Changing an antibody Fv against a bacterial helix-turn-helix protein

The target is a bacterial helix-turn-helix protein: MTISDEKFKIALARSGLTIGQAAERAGISRQRYAMILNQKNVTPQALGKIARSLGVDVTEIIDAKFIVTENNN

The starting Fv, numbered sequentially along each chain: VH: QVQLQQPGTDLVKPGASVKLSCKASGYTFTGRWMHWVKQRPGQGLEWIGNIDARDGFINQNEKFKNKATLTVDKSSSTAYMHLSSLTSEDSAVYYCAIFLVSASYWGQGTTLTVSS VL: DIVMTQSQKFMSTSVGDRVSVTCKASQNVGDLLAWYQQKPGQSPKALIYSATKRHSGVPDRFTGSGSGTDFTLTISDVQSEDLTEYFCEQFYSPPLTFGGGTKLEIK

This is the structural model for those sequences.
């Protein structure tokens, strides 16, 4: 599962947080936060931390193809 | 269907305080930020701030730092904004809103009138 | 604070026309700009997010363009229900700020 760069940018901006503040609220280092954003295979737990830090549901920041795949299963 | 319910009007005297409410339904309340926006004729729209409904963390416009206090009640899925030391400058329509990535939802707004 | 300027408070147009509403940011906001429609006595309705993307259910006669500091909302084939107020919002940097609005009126 991958995080959409575009959706993440919009969600971060709407939260009013800097990326450092989002990482702090996720309880992880800024470096780890950035690493998760670039992973090709984000674990559900890591994805949850990112989404929670932004006040959004995980489906709002993942690539659309993964949403469709999950609905069709 | 996301709904944000606000009382339509409130009339208060100068110097008093008021607590405006925004009752949310149709989504997981603790999963979203709640935003508050002030609208005066001729002044346009002003963002007051937002609050994370999960833990009460607030980002607030510095202009409203000493005027507005944002809170939530998770058990009733209700966001609140407390306005203190009211003057005629506080007479406005106040909206609560949710901004998602590709959607936004607004309450109907509360028209606050501060009048002697 | 980032100042959002809509230089025209009023614009005259006719049903069937093409009209463009402009918005200028005091600094670069990238594409983190939204457009709203507001009818009298109603709450704002989001039309455009991320400068160019239409919200679901928004007719394709509404088109957003621009990036950085200069943004345009274009309404092609204006309908009578479009004769109302439009404003932009930047959400690049808090505090979130709005344009002063542009009201479309019948010519």

Every structure and binding outcome here comes from a prediction model, and none is measured.

Candidate 1 applies VH F99M/VL L96I to the starting design, the first reference. F99 rests against target R14, which L96 only grazes. What do these changes do?

Result: Predicted affinity is about the same, so the reference stays. Both new residues meet R14 much as the old ones do, suggesting that similar hydrophobic side chains can substitute here. Elsewhere, VH R32 loses its salt bridge to target E60.

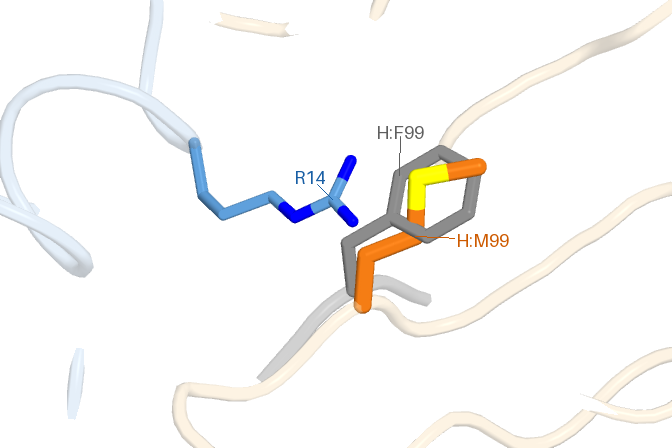
VH F99M beside target R14, with old side chains gray, new ones orange and target residues blue. Each close-up shows one of several predicted models, with close polar atoms joined by dashes; some don't hold up in repeat predictions, and the text doesn't count them.

Candidate 2 is VH R32Y/L100A. R32 forms a salt bridge with target E60, and L100 leans on the same glutamate. How does it compare?

Result: The score shows no real difference, and neither change is kept. Y32 hydrogen-bonds to E60 and lies along target V56 and D57, while A100 hardly reaches E60. The tyrosine's contacts may offset what is lost.

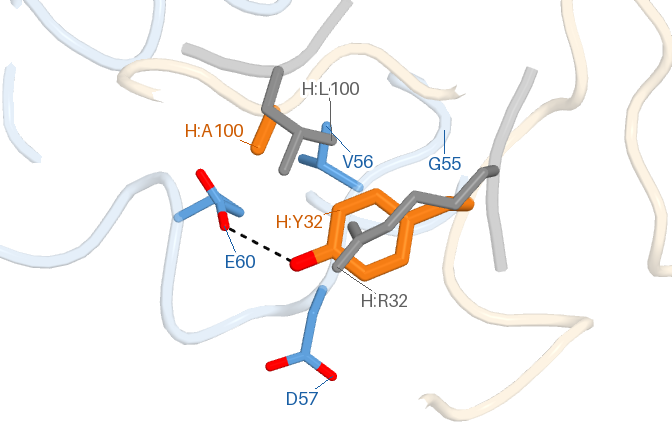
VH R32Y/L100A with target G55, V56, D57 and E60.

Candidate 3 is VH F57Y, in CDR-H2, where the phenylalanine lies against target R25. What does an added hydroxyl do?

Result: The modelled interaction holds level, and the reference stands. Y57 retains R25, touches target L17 and hydrogen-bonds to target Q21. That bond may merely replace one to water.

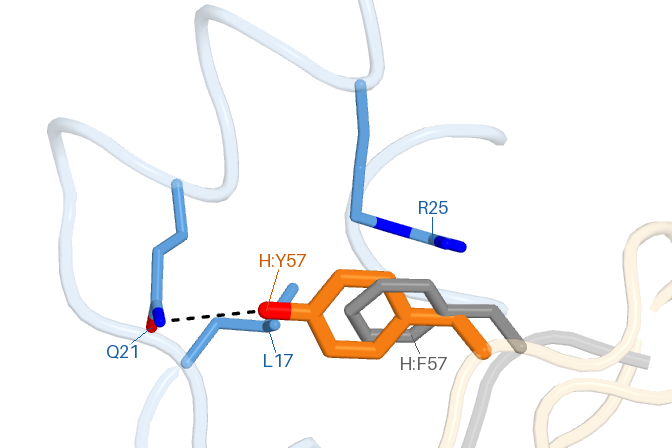
VH F57Y with target L17, Q21 and R25.

Candidate 4 is VL P94G/L96F, in CDR-L3. P94 sits against target G16, and L96 brushes target R14. Which way does the prediction move?

Result: Predicted affinity is higher, and this becomes the reference. G94 makes no lasting target contact, but F96 settles against R14. An aromatic face suits arginine's flat, charged tip, and glycine may let the loop adjust, though this pair cannot separate the two effects.

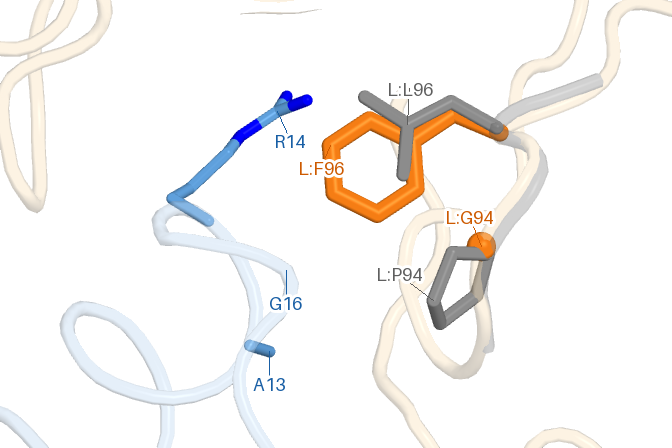
VL P94G/L96F with target A13, R14 and G16.

Candidate 5 is VH H35E/D55Q. H35 lies at the fringe of target R14, and D55 forms a salt bridge with target R25. How does this redistribution of charge fare?

Result: It underperforms in silico and is dropped. E35 gains no salt bridge to R14, Q55 offers R25 a hydrogen bond, and VH N50 loses its bond to the target S15 backbone. An unpaired charge at 35 could be costly, but neither change is tested alone.

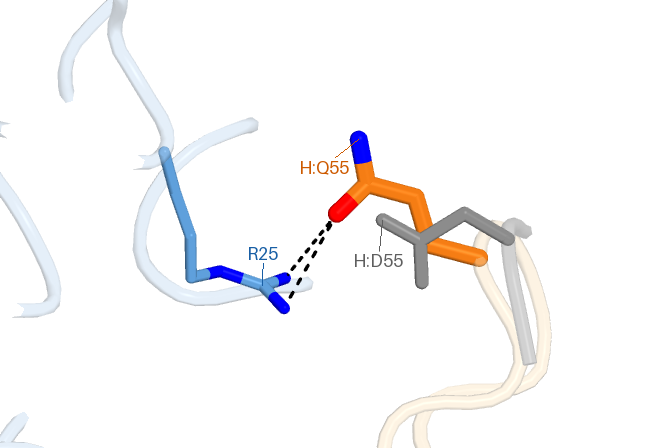
VH D55Q beside target R25.

Candidate 6 is VH G31Q. This CDR-H1 glycine skims target G55, V56 and D57. Does a long polar side chain matter here?

Result: Predicted affinity is essentially unchanged, so G31 stays. Glutamine skims the same loop just as lightly, probably remaining mostly in solvent.

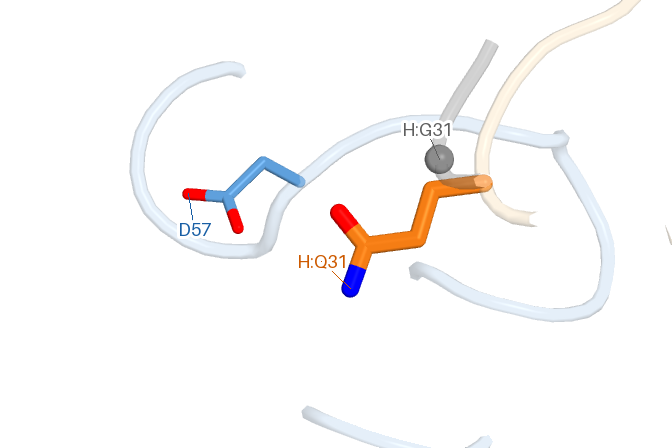
VH G31Q near target D57.

Candidate 7 is VH D55K, reversing the charge of an aspartate paired with target R25. What follows?

Result: It ties with the reference in silico and is not adopted. K55 has no steady partner on the target, so the salt bridge appears dispensable, perhaps because VH D52 also pairs with R25. This points suspicion toward H35E in candidate 5.

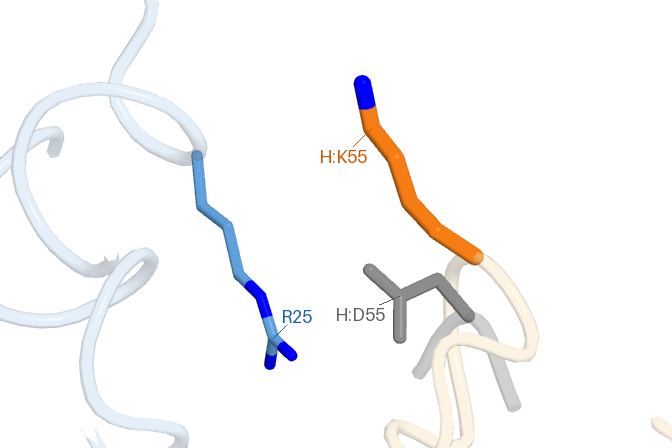
VH D55K near target R25.

Candidate 8 is VH F99Y/VL F91L. Both phenylalanines press against target R14, and F91 also covers target A13. How does the pair do?

Result: It is far inferior by the score and is discarded. The model cannot place the Fv with confidence, leaving no new contacts to interpret. Losing a ring or adding a hydroxyl might disturb the pocket around R14.

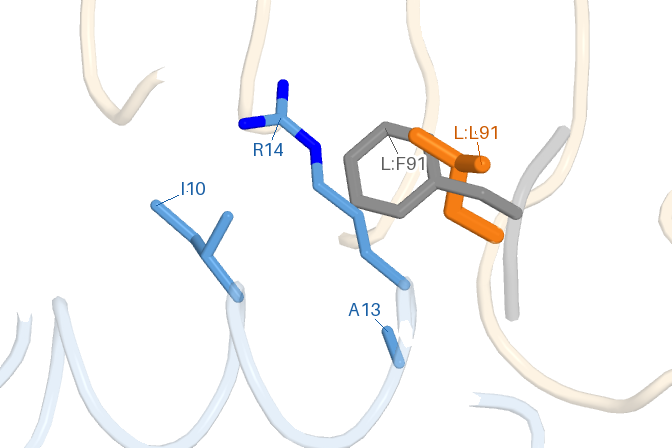
VL F91L with target I10, A13 and R14.

Candidate 9 is VH G31L/VL F91P. G31 is at the edge of the target's G55–D57 loop, and F91 lies over target A13 and R14. What happens?

Result: The modelled interaction gets much weaker, and the reference remains. L31 makes a backbone hydrogen bond to target V56. P91 still meets R14, but both it and VL L32 lose A13. Since position 31 tolerates glutamine, proline is the likelier cause.

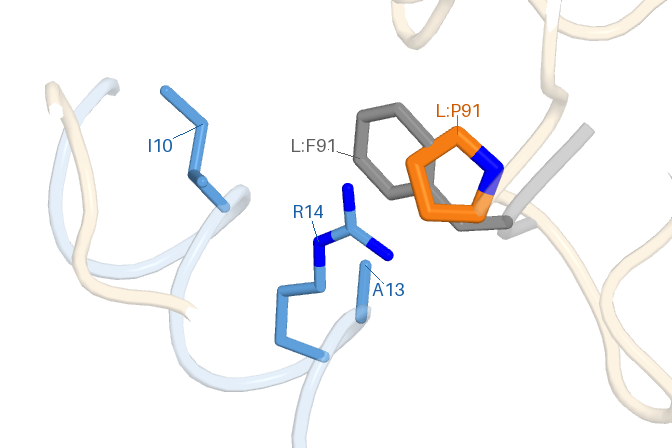
VL F91P with target I10, A13 and R14.

Candidate 10 is VH F57Y/VL F96L. In the reference, F57 contacts target L17 and R25, and F96 contacts target R14. Where does this combination land?

Result: Predicted affinity is lower, and both changes are set aside. Y57 keeps the same partners, but L96 scarcely reaches R14, and VH V101 slips off target E60. Reduced cover for R14 is a plausible explanation.

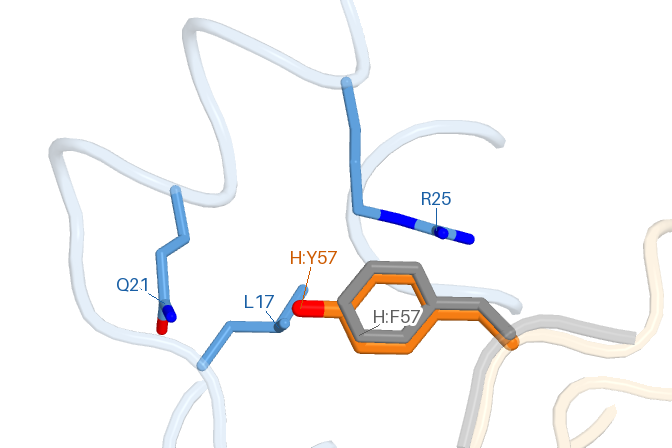
VH F57Y with target L17, Q21 and R25.

Candidate 11 is VH N50R/VL F91L. N50 hydrogen-bonds to the backbone of target R14 and S15, while F91 flanks target A13 and R14. What is the effect?

Result: The candidate underperforms badly in silico and is rejected. No reliable binding arrangement emerges. A bulky positive residue near R14 could crowd and repel it, though F91L may be responsible too.

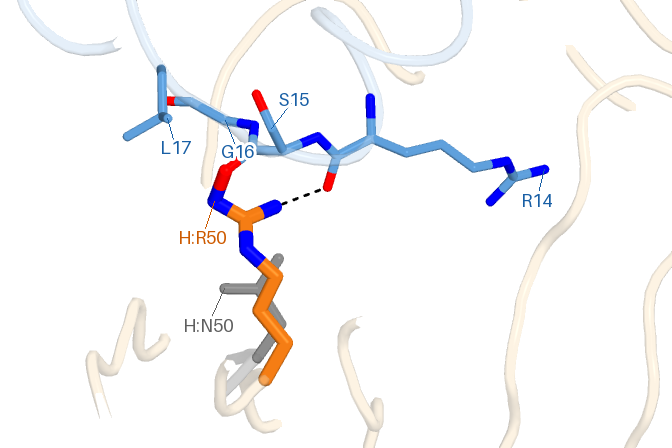
VH N50R with target R14, S15, G16 and L17.

Candidate 12 is VH L100F/VL F91L. L100 rests on target E60, and F91 on target A13 and R14. How does adding one ring while removing another turn out?

Result: The modelled interaction gets weaker, so the reference holds. F100 only brushes E60, and L91 keeps R14 but not A13. VL F96 also loses R14, and VH V101 loses target I10 and E60, suggesting that the surrounding packing loosens.

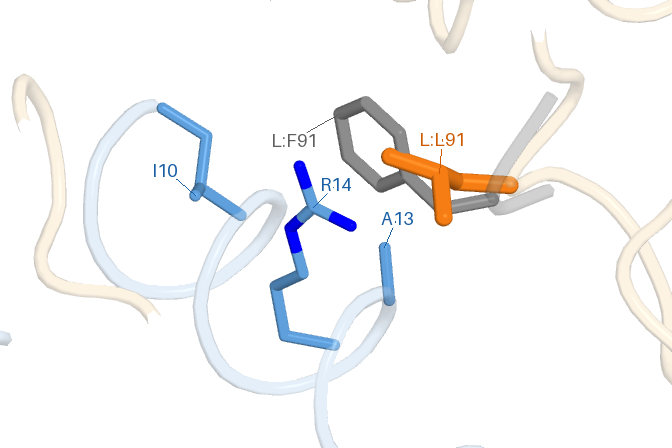
VL F91L with target I10, A13 and R14.

Candidate 13 is VH F57Y alone, now with VL G94 and F96 present. F57 touches target L17 and R25. What does tyrosine do in this setting?

Result: It outperforms the reference in silico and replaces it. Y57 has the same partners as F57, so the contacts explain neither the gain nor its absence in candidate 3. Candidate 10 differs from this design only at VL 96, which isolates a predicted preference for phenylalanine over leucine there.

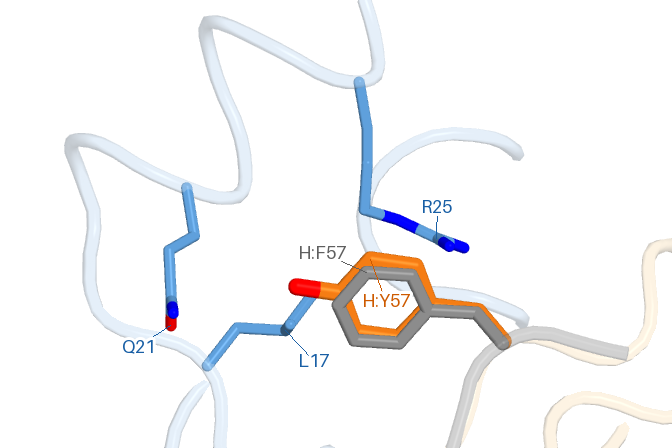
VH F57Y with target L17, Q21 and R25.

Candidate 14 is VH F99I/VL F91T. Both rings border target R14, with F91 also against target A13. How do smaller, branched side chains compare?

Result: Predicted affinity is much lower, and neither is retained. I99 still contacts R14, but T91 hardly touches A13 or R14, and VH V101 loses target K7 and its backbone bond to target E60. Threonine is probably too small to fill the ring's space.

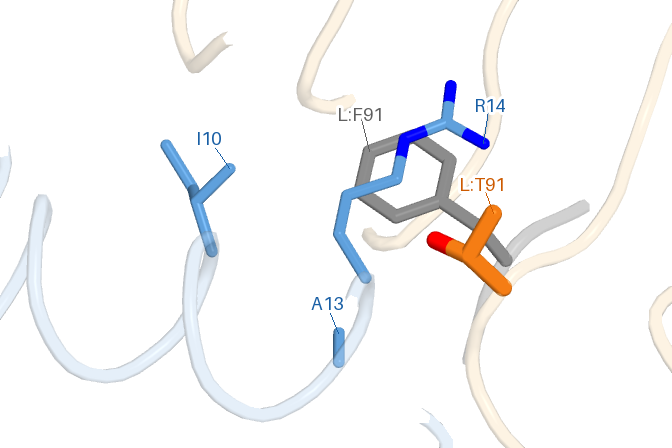
VL F91T with target I10, A13 and R14.

Candidate 15 is VH N59I/VL F91E. N59 hydrogen-bonds to the target S15 backbone and touches target G16, while F91 meets target A13 and R14. What comes of these changes?

Result: By the score it is greatly inferior, and the reference is unaltered. I59 touches G16 and target L17 but loses the hydrogen bond. E91 forms a salt bridge with R14, which gives up its bonds to VL Y36 and E89 and engages the CDR-H3 backbone. The new charge seems to displace an existing network while sacrificing A13.

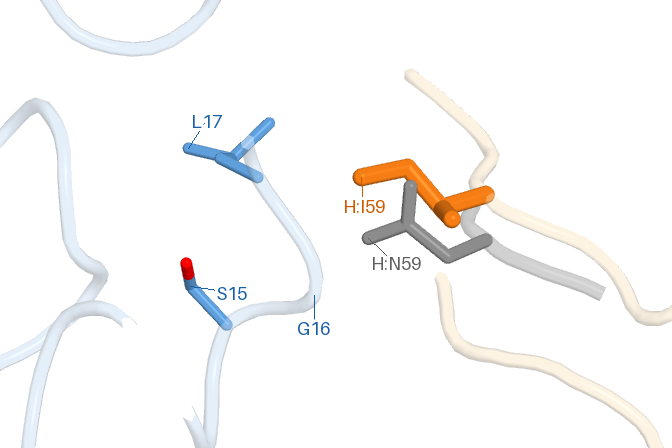
VH N59I with target S15, G16 and L17.

Candidate 16 is VH W33F/R54E. W33 contacts target S15, L17, R25 and G55 and hydrogen-bonds to the target L54 backbone. R54 bonds to the target R52 backbone and sits near the like charge of R25. How does this pair fare?

Result: The modelled interaction gets stronger, making this the new reference. F33 fits against S15, L17, L54 and G55 without the hydrogen bond. E54 lies against R52, which gains a salt bridge to VH D52. Removing a positive charge beside these arginines probably helps, though the changes are not tested separately.

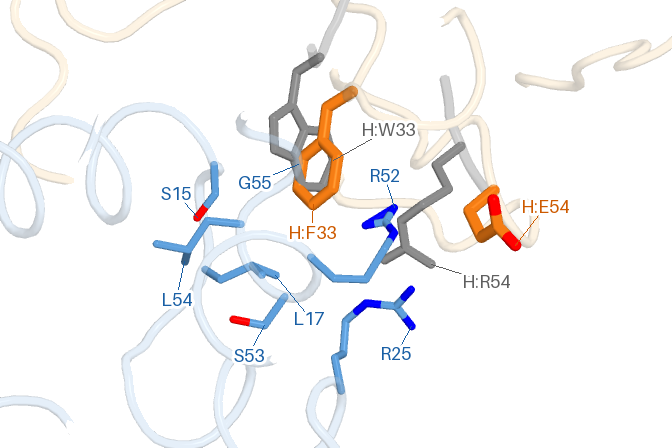
VH W33F/R54E with target S15, L17, R25, R52, S53, L54 and G55.

Candidate 17 is VH G31T. The glycine lightly touches target G55 and V56. What does threonine do?

Result: Predicted affinity stays about level, and glycine is retained. T31 makes only glancing contact with these and target R52, as expected at the rim of an interface.

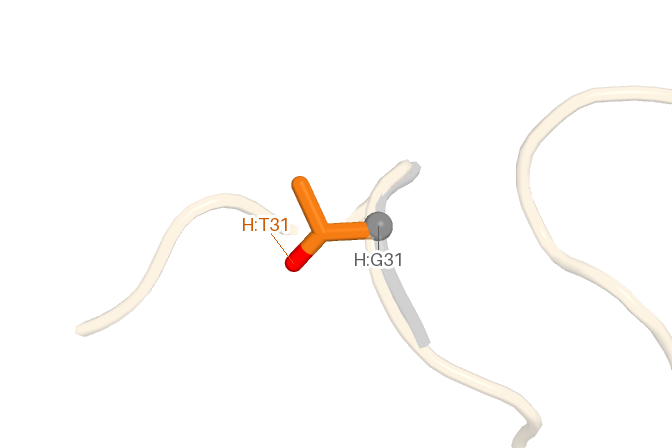
VH G31T, with no target residue close enough to be drawn.

The best design is candidate 16, carrying VH W33F/R54E/F57Y and VL P94G/L96F. It has a confidently modelled interface and far outperforms the start in silico.

Its sequence is: VH: QVQLQQPGTDLVKPGASVKLSCKASGYTFTGRFMHWVKQRPGQGLEWIGNIDAEDGYINQNEKFKNKATLTVDKSSSTAYMHLSSLTSEDSAVYYCAIFLVSASYWGQGTTLTVSS VL: DIVMTQSQKFMSTSVGDRVSVTCKASQNVGDLLAWYQQKPGQSPKALIYSATKRHSGVPDRFTGSGSGTDFTLTISDVQSEDLTEYFCEQFYSGPFTFGGGTKLEIK

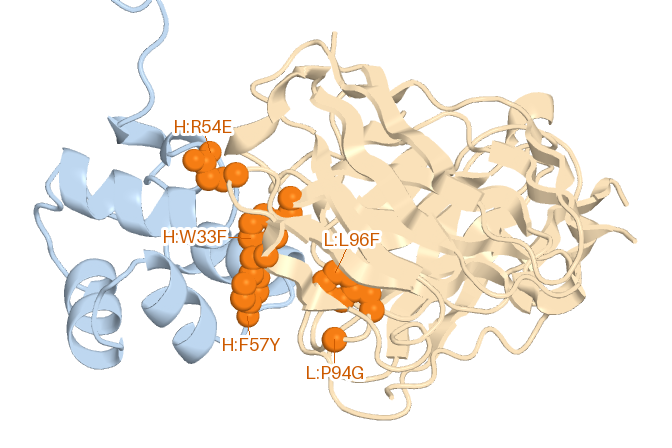
The final complex, with the target pale blue, the Fv pale orange and side chains that differ from the start as orange spheres.

The predictions favor enclosing target R14 with hydrophobic walls at VH F99, VL F91 and VL F96, while VL Y36 and E89 satisfy its polar tip. Every candidate replacing F91 is inferior by the score, although each includes a second change. Nearby, VH V101 and VL L32 and Y49 supply nonpolar cover for target I10, and VH N50 and N59 offer hydrogen bonds to the backbone of target S15 and G16.

Around target L17, R25 and R52, the predictions favor aromatic residues at VH 33 and 57 and acidic ones at VH 52 and 54. VH 31 and 55 appear tolerant, and the salt bridge from VH R32 to target E60 seems replaceable. They argue against removing the VL 91 or 96 rings and, less certainly, against adding charge around R14 or disturbing the asparagines' backbone bonds.